The target is a pentapeptide repeat-containing protein from Nitrospinaceae.

Target sequence: MTVPGETQRQRAEANKSGLQKANLLGHDLRGADLEEADLSQANLRKSKLDGANLKRARLSGAALSTADLSGADLTGADLTQAELIGTRLQQARLCNATLHRATLSKADLTGADLTGADLSQVINLTCAQLASARVDKTTRLPDYIRLDWLTDTEFKCRDNKRRLDEP

Starting minibinder sequence: MDEDEEIVLDLIIDLLADPNIELDAELFVELEGTPDFKKAFKLFEKLAPKGDKELQKFLEKKFKKDPKKKKVFEKKMKKFEKLRKKKQ

Folding the sequences together gives this model.
Amino acid sequence: MTVPGETQRQRAEANKSGLQKANLLGHDLRGADLEEADLSQANLRKSKLDGANLKRARLSGAALSTADLSGADLTGADLTQAELIGTRLQQARLCNATLHRATLSKADLTGADLTGADLSQVINLTCAQLASARVDKTTRLPDYIRLDWLTDTEFKCRDNKRRLDEP
Amino acid sequence: MDEDEEIVLDLIIDLLADPNIELDAELFVELEGTPDFKKAFKLFEKLAPKGDKELQKFLEKKFKKDPKKKKVFEKKMKKFEKLRKKKQ
Repeated sequence: MTVPGETQRQRAEANKSGLQKANLLGHDLRGADLEEADLSQANLRKSKLDGANLKRARLSGAALSTADLSGADLTGADLTQAELIGTRLQQARLCNATLHRATLSKADLTGADLTGADLSQVINLTCAQLASARVDKTTRLPDYIRLDWLTDTEFKCRDNKRRLDEP
Repeated sequence: MDEDEEIVLDLIIDLLADPNIELDAELFVELEGTPDFKKAFKLFEKLAPKGDKELQKFLEKKFKKDPKKKKVFEKKMKKFEKLRKKKQ
């Protein structure tokens, strides 16, 4: 259904089950209700998704590089193989989200909730990123990251990444 | 330069013109492994040496009134190109 004067957010909400491969580059989707939306393989680069509801959204293969997801609710979302290079995820809820094989290079995870999230095989995750986020023992991590738990909530992080500057 | 080429170039501008994002060796490998970003760098490498006027107009529009961001982008593009040549 279309309404005169409809915003980018309102259009996305009205069509949320059909946004697969959609071109949403730079769109203003702040606060959008995209719960269970099908955004698989969508182009969301540069988009503003601050505070959006993306609970259980399908974002597999989506391009989210440089998008702003600060404070977004991604609980249970499928981000398998998503591109999240330089993505702002401060304070995002990623509880039980699947980020298997996603790329998180330079993503800002400060204050993000990763409890129960599946980060197995995530590319270029750093200990600094994990230290800035909320993680617990149910969070699955890539093989190059090891957490030594000091309490139920505090840990020391070591990574064993291959070094790119070696000859 | 067509609309698809502008979309591709916009990817590297958004990422590399941000002064808060450092282009280190790990980011370089990530960008080289991401087809859309790799395509963007190849297009820039093709057009920039020729002084392509549409590329120049596009860059002026993107960096309007912010020459410091343009310098940040140009410096990181040179670093990226050097790293690509070293990898080859």

Every structure below, and every gain, loss or tie in binding, is a computed estimate rather than a measurement.

Q: Is T34N a predicted upgrade over the starting sequence?

A: Yes, an upgrade. The binder's loop residue Thr34 only grazes target Glu83 and Ile85, whereas Asn34 hydrogen-bonds to Glu83. The amide probably reaches the carboxylate more easily than threonine's hydroxyl. This candidate becomes the parent sequence.

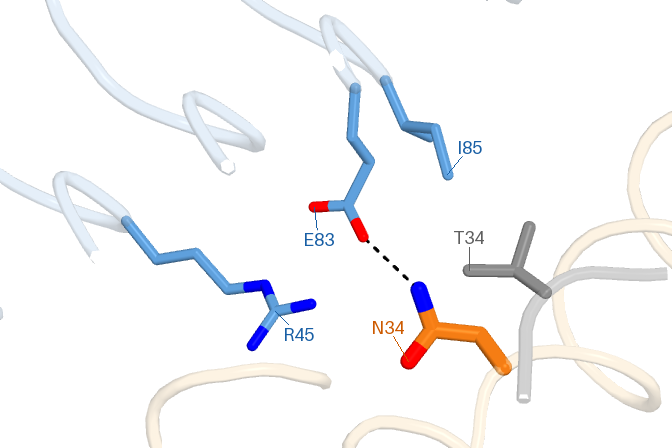
T34N near target Arg45, Glu83 and Ile85, with the old side chain gray, the new one orange and target residues blue. Dashes in these pictures mark polar contacts in a single prediction; the text counts only contacts that most of the models share.

Q: Claim: the L11H candidate is predicted to bind better than the parent sequence. Agree or disagree?

A: Disagree; it is predicted to bind worse. Leu11, in the binder's first helix, rests against target Arg45, likely suiting the hydrocarbon part of that side chain. With histidine, the model cannot place the binder reliably. Leucine stays.

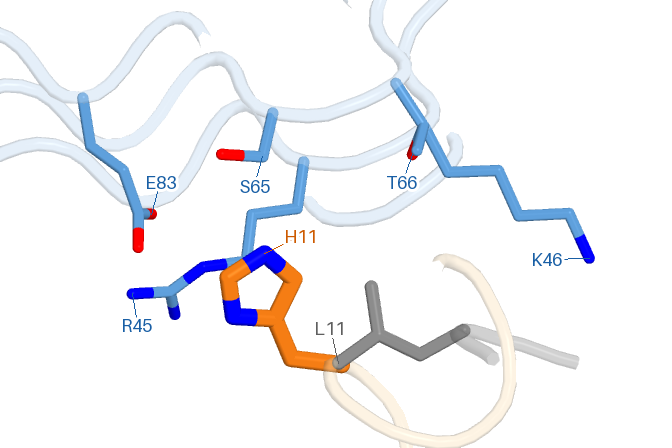
L11H with target Arg45, Lys46, Ser65, Thr66 and Glu83.

Q: Should D10Q+L15F+I21F be considered a predicted downgrade from the parent sequence?

A: Yes, a large one. In the parent, first-helix Asp10 forms a salt bridge with target Lys46, Leu15 lies against target Thr66 and Ile85, and loop residue Ile21 meets target Lys106. The candidate has no dependable binding mode and is dropped. Lost charge or bulky rings could be responsible.

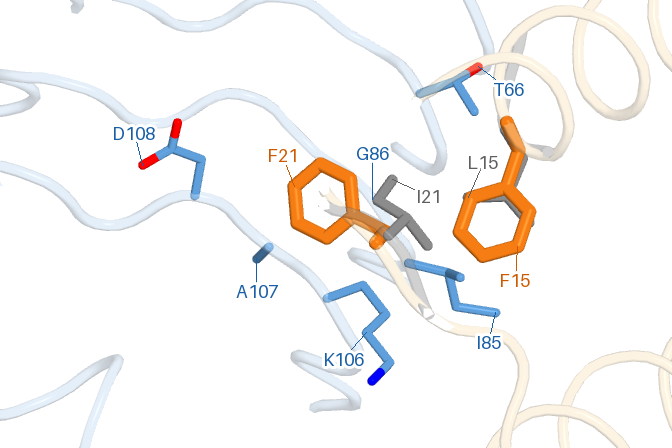
L15F and I21F, laid onto the earlier design's pose, near target Thr66, Ile85 and Lys106.

Q: Does E26D+E30D+D36Q+F37D leave predicted binding increased, decreased or unchanged?

A: Decreased, with no trustworthy pose. In the parent's second helix, Glu26 brushes target Asn124 and Lys161, while Glu30 contacts target Ile85 and hydrogen-bonds to Thr103, Ser105 and Asn124. In its third helix, Asp36 pairs with target Arg45 and Phe37 covers target Ser65. No single edit can be blamed, and none is kept.

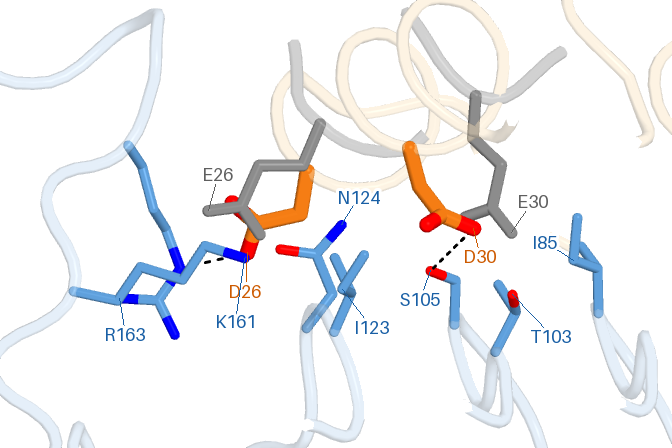
E30D and E26D near target Ile85, Thr103, Ser105, Asn124 and Lys161.

Q: Is E26D alone expected to harm or help the complex?

A: To help it. Where the binder's Glu26 made only glancing contact, Asp26 settles against target Asn124 and forms a salt bridge with Lys161. The shorter side chain seems to position the same charge better. E26D joins the parent sequence.

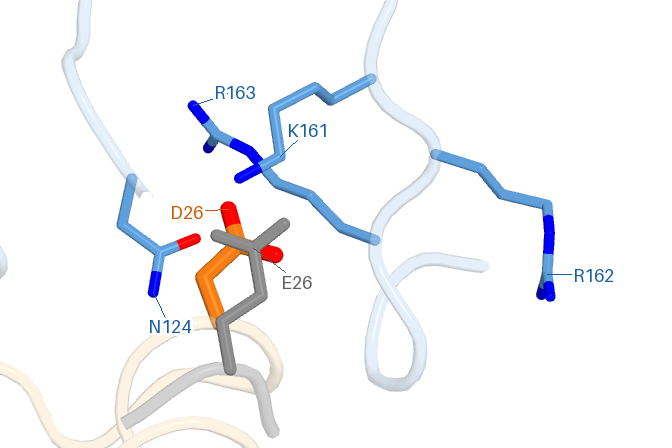
E26D with target Asn124, Lys161, Arg162 and Arg163.

Q: On this parent sequence, does L11H improve or worsen predicted binding?

A: It worsens it greatly. The binder's His11 keeps leucine's contact with target Arg45 and also reaches Ser65, but binder Phe37 loses its hold on that serine. The ring may be displacing a useful neighbor. The edit is discarded.

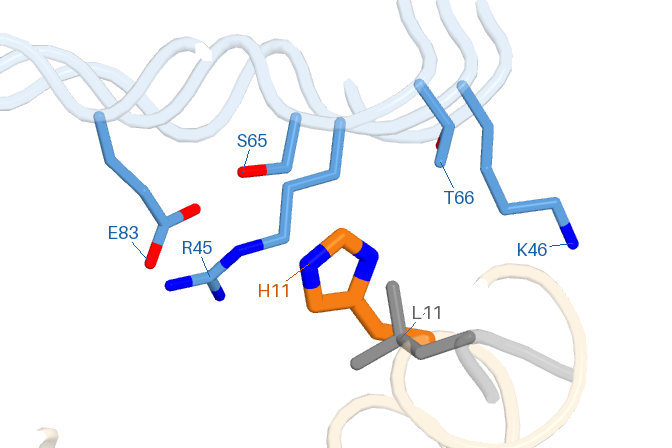
L11H beside target Arg45, Lys46, Ser65, Thr66 and Glu83.

Q: Is L11H+E22D+D36Y a modelled upgrade over the parent sequence?

A: No, a downgrade. Binder His11 again touches target Arg45 and Ser65. The loop's backbone hydrogen bond from position 22 to target Lys106 fades to slight contact, and Tyr36 gives up the Arg45 salt bridge, merely skimming target Glu83. Binder Asp26 and Phe28 gain contact with target Arg163 and Leu164 respectively, apparently too little to compensate. The parent stands.

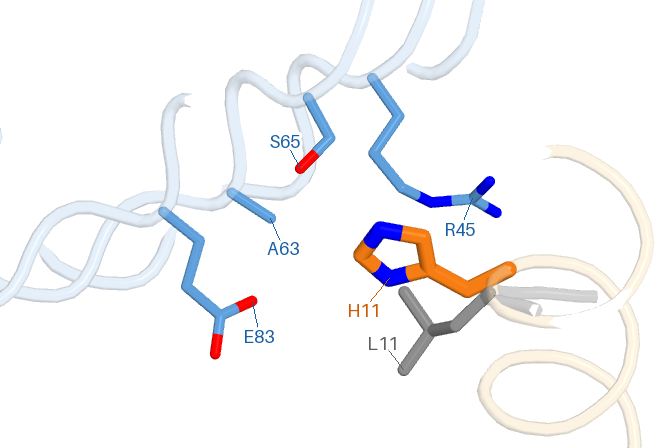
L11H, with the old binder laid onto the new pose, near target Arg45, Ala63, Ser65 and Glu83.

Q: Claim: D36H gives a better predicted binder than the parent sequence. Agree or disagree?

A: Disagree; the prediction is far worse. Binder Asp36 both leans on target Arg45 and pairs with its charge; histidine offers only a hydrogen bond. Binder Phe37 picks up target Glu83 and Ile85, but Asn34 loses its bond to Glu83. The polar losses probably outweigh the added packing, and aspartate stays.

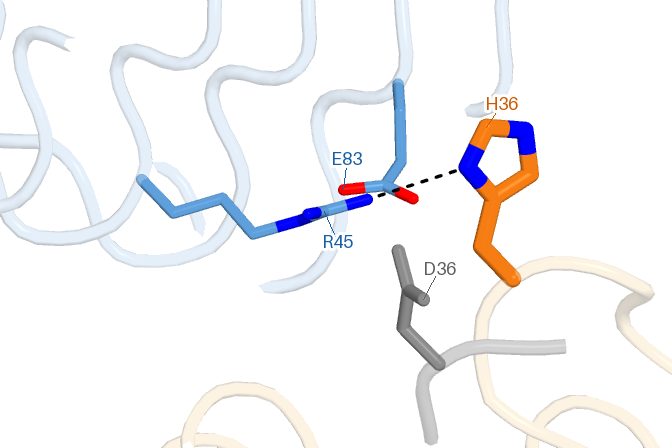
D36H with target Arg45 and Glu83.

Q: Would D36Y count as a predicted downgrade from the parent sequence?

A: Yes. The binder's Tyr36 still lies against target Arg45, but a neutral ring cannot form aspartate's salt bridge, which likely explains the decline. The edit is not kept.

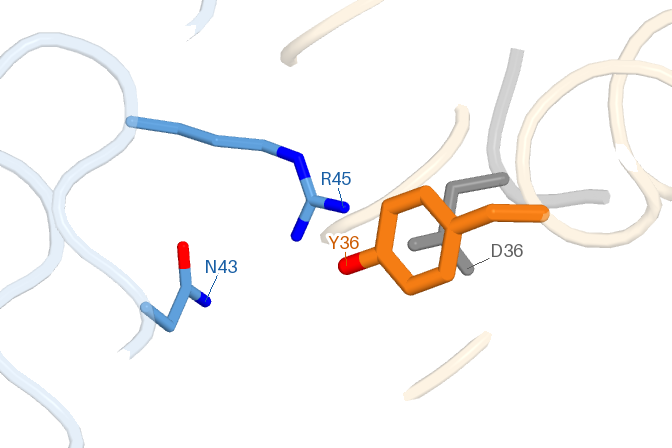
D36Y with target Asn43 and Arg45.

Q: How would you classify computed binding after L11I+A17S+D26E+N34T: increased, decreased or unchanged?

A: Sharply decreased, with no reliable placement. The candidate reverses the edits that secured target Lys161 and Glu83, a plausible cause. It also alters the binder's Leu11, next to target Arg45, and first-helix Ala17, which has no stable target contact. All are dropped.

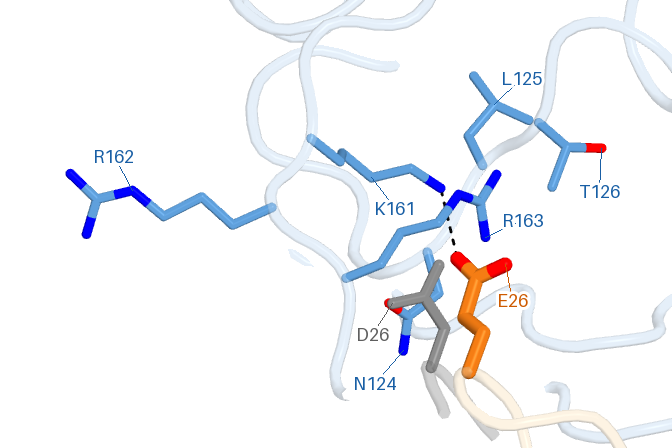
D26E near target Asn124, Lys161, Arg162 and Arg163.

Q: Is L15M harmful or helpful to the modelled complex?

A: Harmful. Like leucine, the binder's Met15 sits against target Thr66 and Ile85, so the contacts do not explain the difference. Methionine's greater flexibility may carry a cost. Leucine remains.

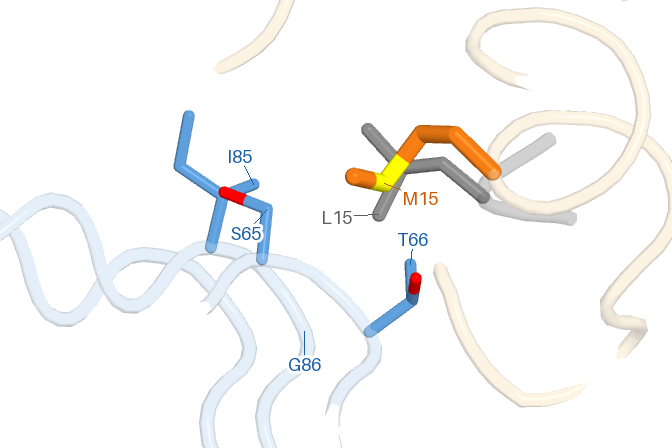
L15M with target Ser65, Thr66, Ile85 and Gly86.

Q: Can you tell me whether L27F is expected to improve or worsen binding?

A: It is expected to worsen it. In the binder's second helix, Phe27 keeps leucine's contact with target Lys106 and adds Ile85 and Ser105. However, binder Glu30, Asp36 and Phe37 stop packing against target Thr103, Arg45 and Ser65 respectively. The larger ring may shift the whole binder, and it is rejected.

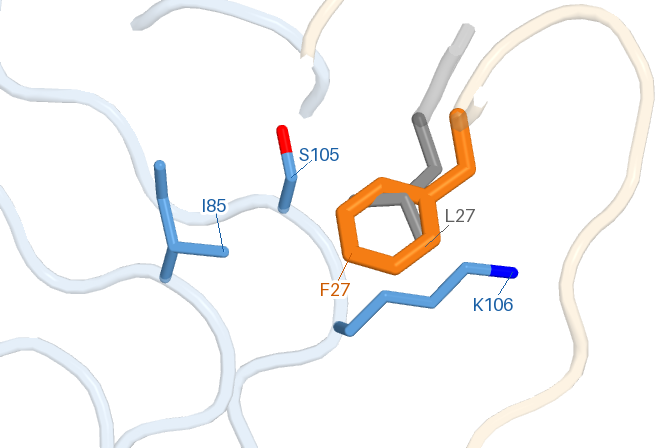
L27F with target Ile85, Ser105 and Lys106.

Q: Does L11W upgrade the parent sequence's predicted binding?

A: No, it downgrades it. Binder Trp11 extends from leucine's partner, target Arg45, to Ser65, and binder Phe37 loses that serine. The same happened with histidine alone, suggesting competition for space. The parent is unchanged.

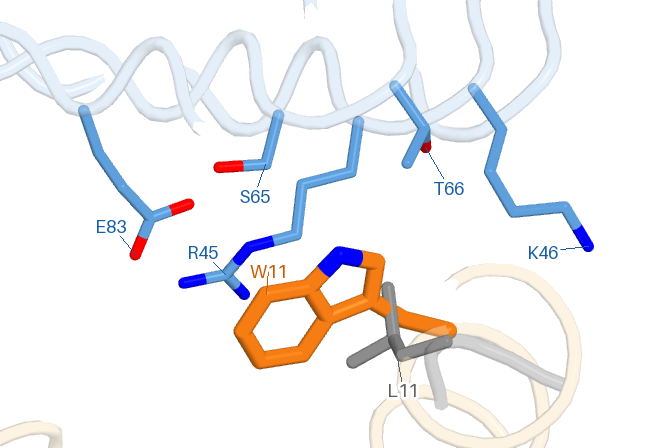
L11W with target Arg45, Lys46, Ser65, Thr66 and Glu83.

Q: Claim: L11H+N20H+D36Y+L83Y is predicted to outperform the parent sequence. Agree or disagree?

A: Agree, it is predicted to bind better. Binder His11 now lies against target Arg45 and Lys46 and hydrogen-bonds to Thr66. Tyr36 touches Arg45 without a salt bridge, and loop position 20 stays off the interface. In the binder's fifth helix, Tyr83 reaches target Leu164 and hydrogen-bonds to Glu166, where leucine had no lasting contact.

Elsewhere, binder Asp26 gains target Arg163, Leu15 leaves target Thr66 and Ile85, and Lys62 no longer sits near the like-charged target Lys46. L11H and D36Y each hurt alone, so context seems to matter, and no edit gets sole credit. All carry forward.

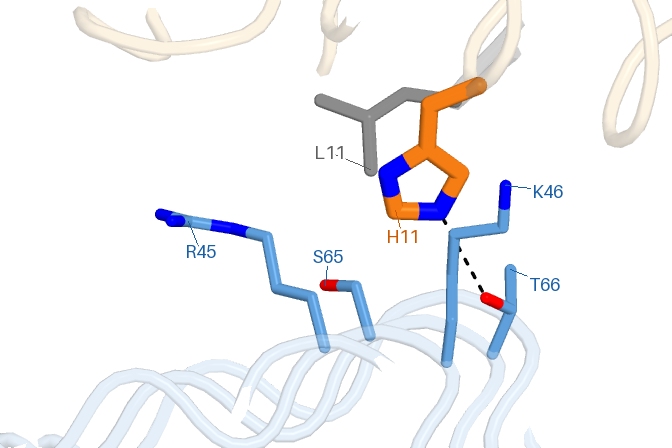
L11H among target Arg45, Lys46, Ser65 and Thr66.

Q: Should E22D be regarded as a computed downgrade from this parent sequence?

A: No, essentially a lateral move. Either acid at this binder loop position only brushes target Lys106, so length seems to matter little. The parent keeps Glu22.

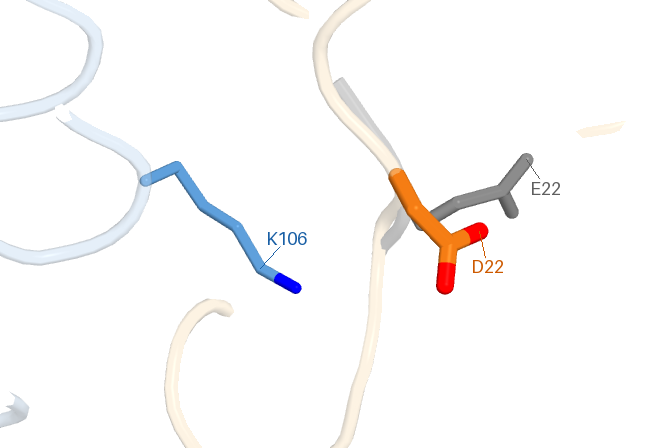
E22D with target Lys106.

Q: With D24R+A25V+E30D+K86Q, is predicted binding increased, decreased or unchanged?

A: Greatly decreased, and the pose is uncertain. In the parent, loop residue Asp24 pairs with target Lys106, Ala25 touches target Leu164, Glu30 spans target Ile85, Thr103 and Ser105, and Lys86 hydrogen-bonds to the backbone of target Asp165. Arginine facing a lysine could repel, though that edit is not isolated. None is retained.

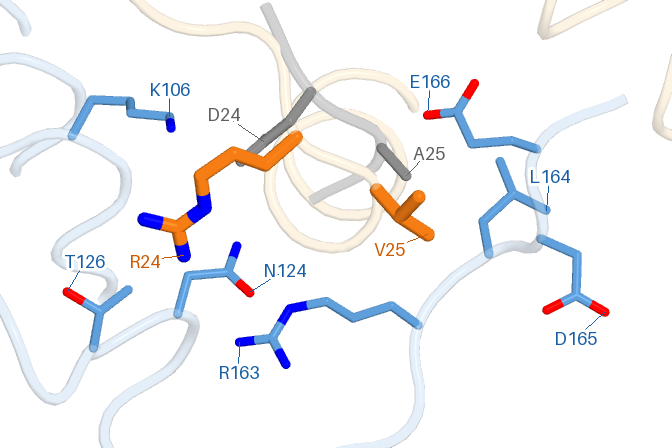
D24R and A25V, laid onto the earlier design's pose, near target Lys106, Arg163 and Leu164.

Q: Is D26N predicted to be harmful or helpful to the complex?

A: Very harmful. The parent's Asp26 rests on target Asn124 and forms salt bridges with Lys161 and Arg163. Asparagine is similar in size but neutral, and the model finds no convincing pose with it, suggesting that the charge matters. Aspartate stays.

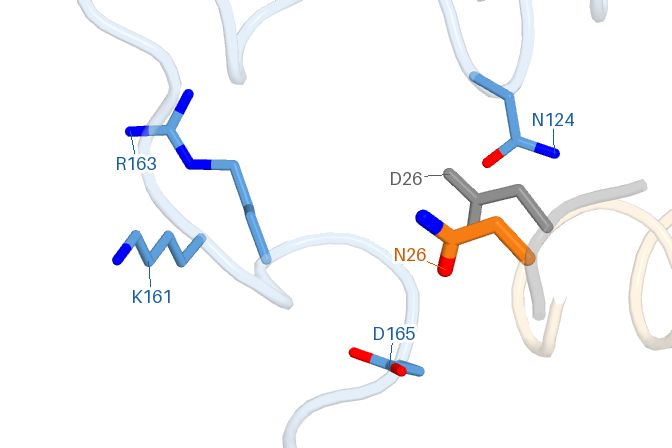
D26N with target Asn124, Lys161, Arg163 and Asp165.

Q: Does E22D+E74K+K76Q improve or worsen modelled binding?

A: It improves it. Binder position 22 goes from grazing target Lys106 to making a backbone hydrogen bond with it, while Asp26 no longer packs against target Arg163. Positions 74 and 76, in the binder's fifth helix, have no steady target contact before or after. Since E22D alone was neutral, they may act indirectly, but the contacts leave the cause open. All are kept.

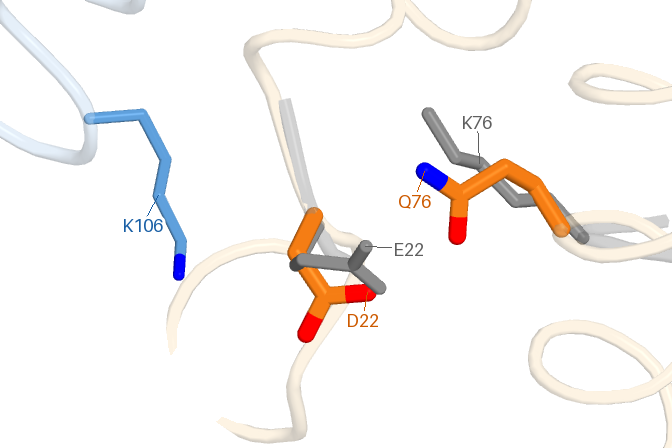
E22D and K76Q, shown with target Lys106.

That candidate is the best overall, predicted to bind far better than the start, with a confidently modelled interface.

Final sequence: MDEDEEIVLDHIIDLLADPHIDLDADLFVELEGNPYFKKAFKLFEKLAPKGDKELQKFLEKKFKKDPKKKKVFKKQMKKFEKYRKKKQ

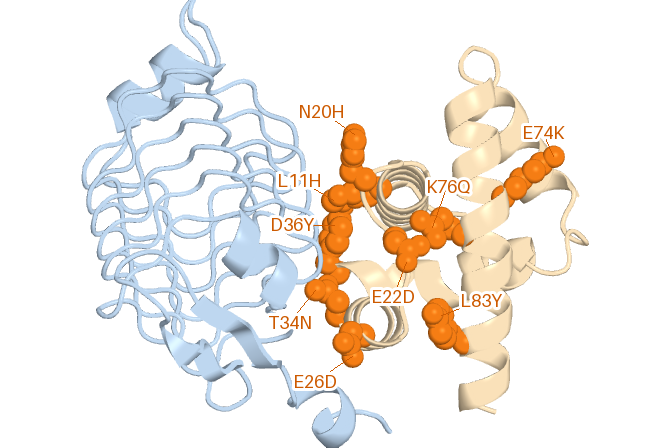
The whole final complex, with the target pale blue, the binder pale orange and side chains that differ from the start as orange spheres.

The predictions favor a binder that meets this target's basic loop residues with acids and nearby packing. Binder Asp10 and Asp14 pair with target Lys46. Binder Asp24 pairs with target Lys106, supported by Ile21, Leu27 and the backbone of Asp22. Along the neighboring surface, binder Leu15 covers target Thr66, Glu30 meets target Ile85 and Thr103, Phe37 covers target Ser65 and Ile85, and Asn34 hydrogen-bonds to target Glu83.

At binder position 26, the predictions prefer aspartate to glutamate or asparagine, although it is not among the final model's main contacts. Around target Arg45, binder His11 and Tyr36 are favored only in the combination that includes His20 and Tyr83; as single edits, they fare worse than leucine and aspartate.

The predictions argue against removing the charge at binder position 26, methionine at 15, histidine at 36, and bulky rings such as Trp11 or Phe27, whose new contacts come at the expense of existing ones.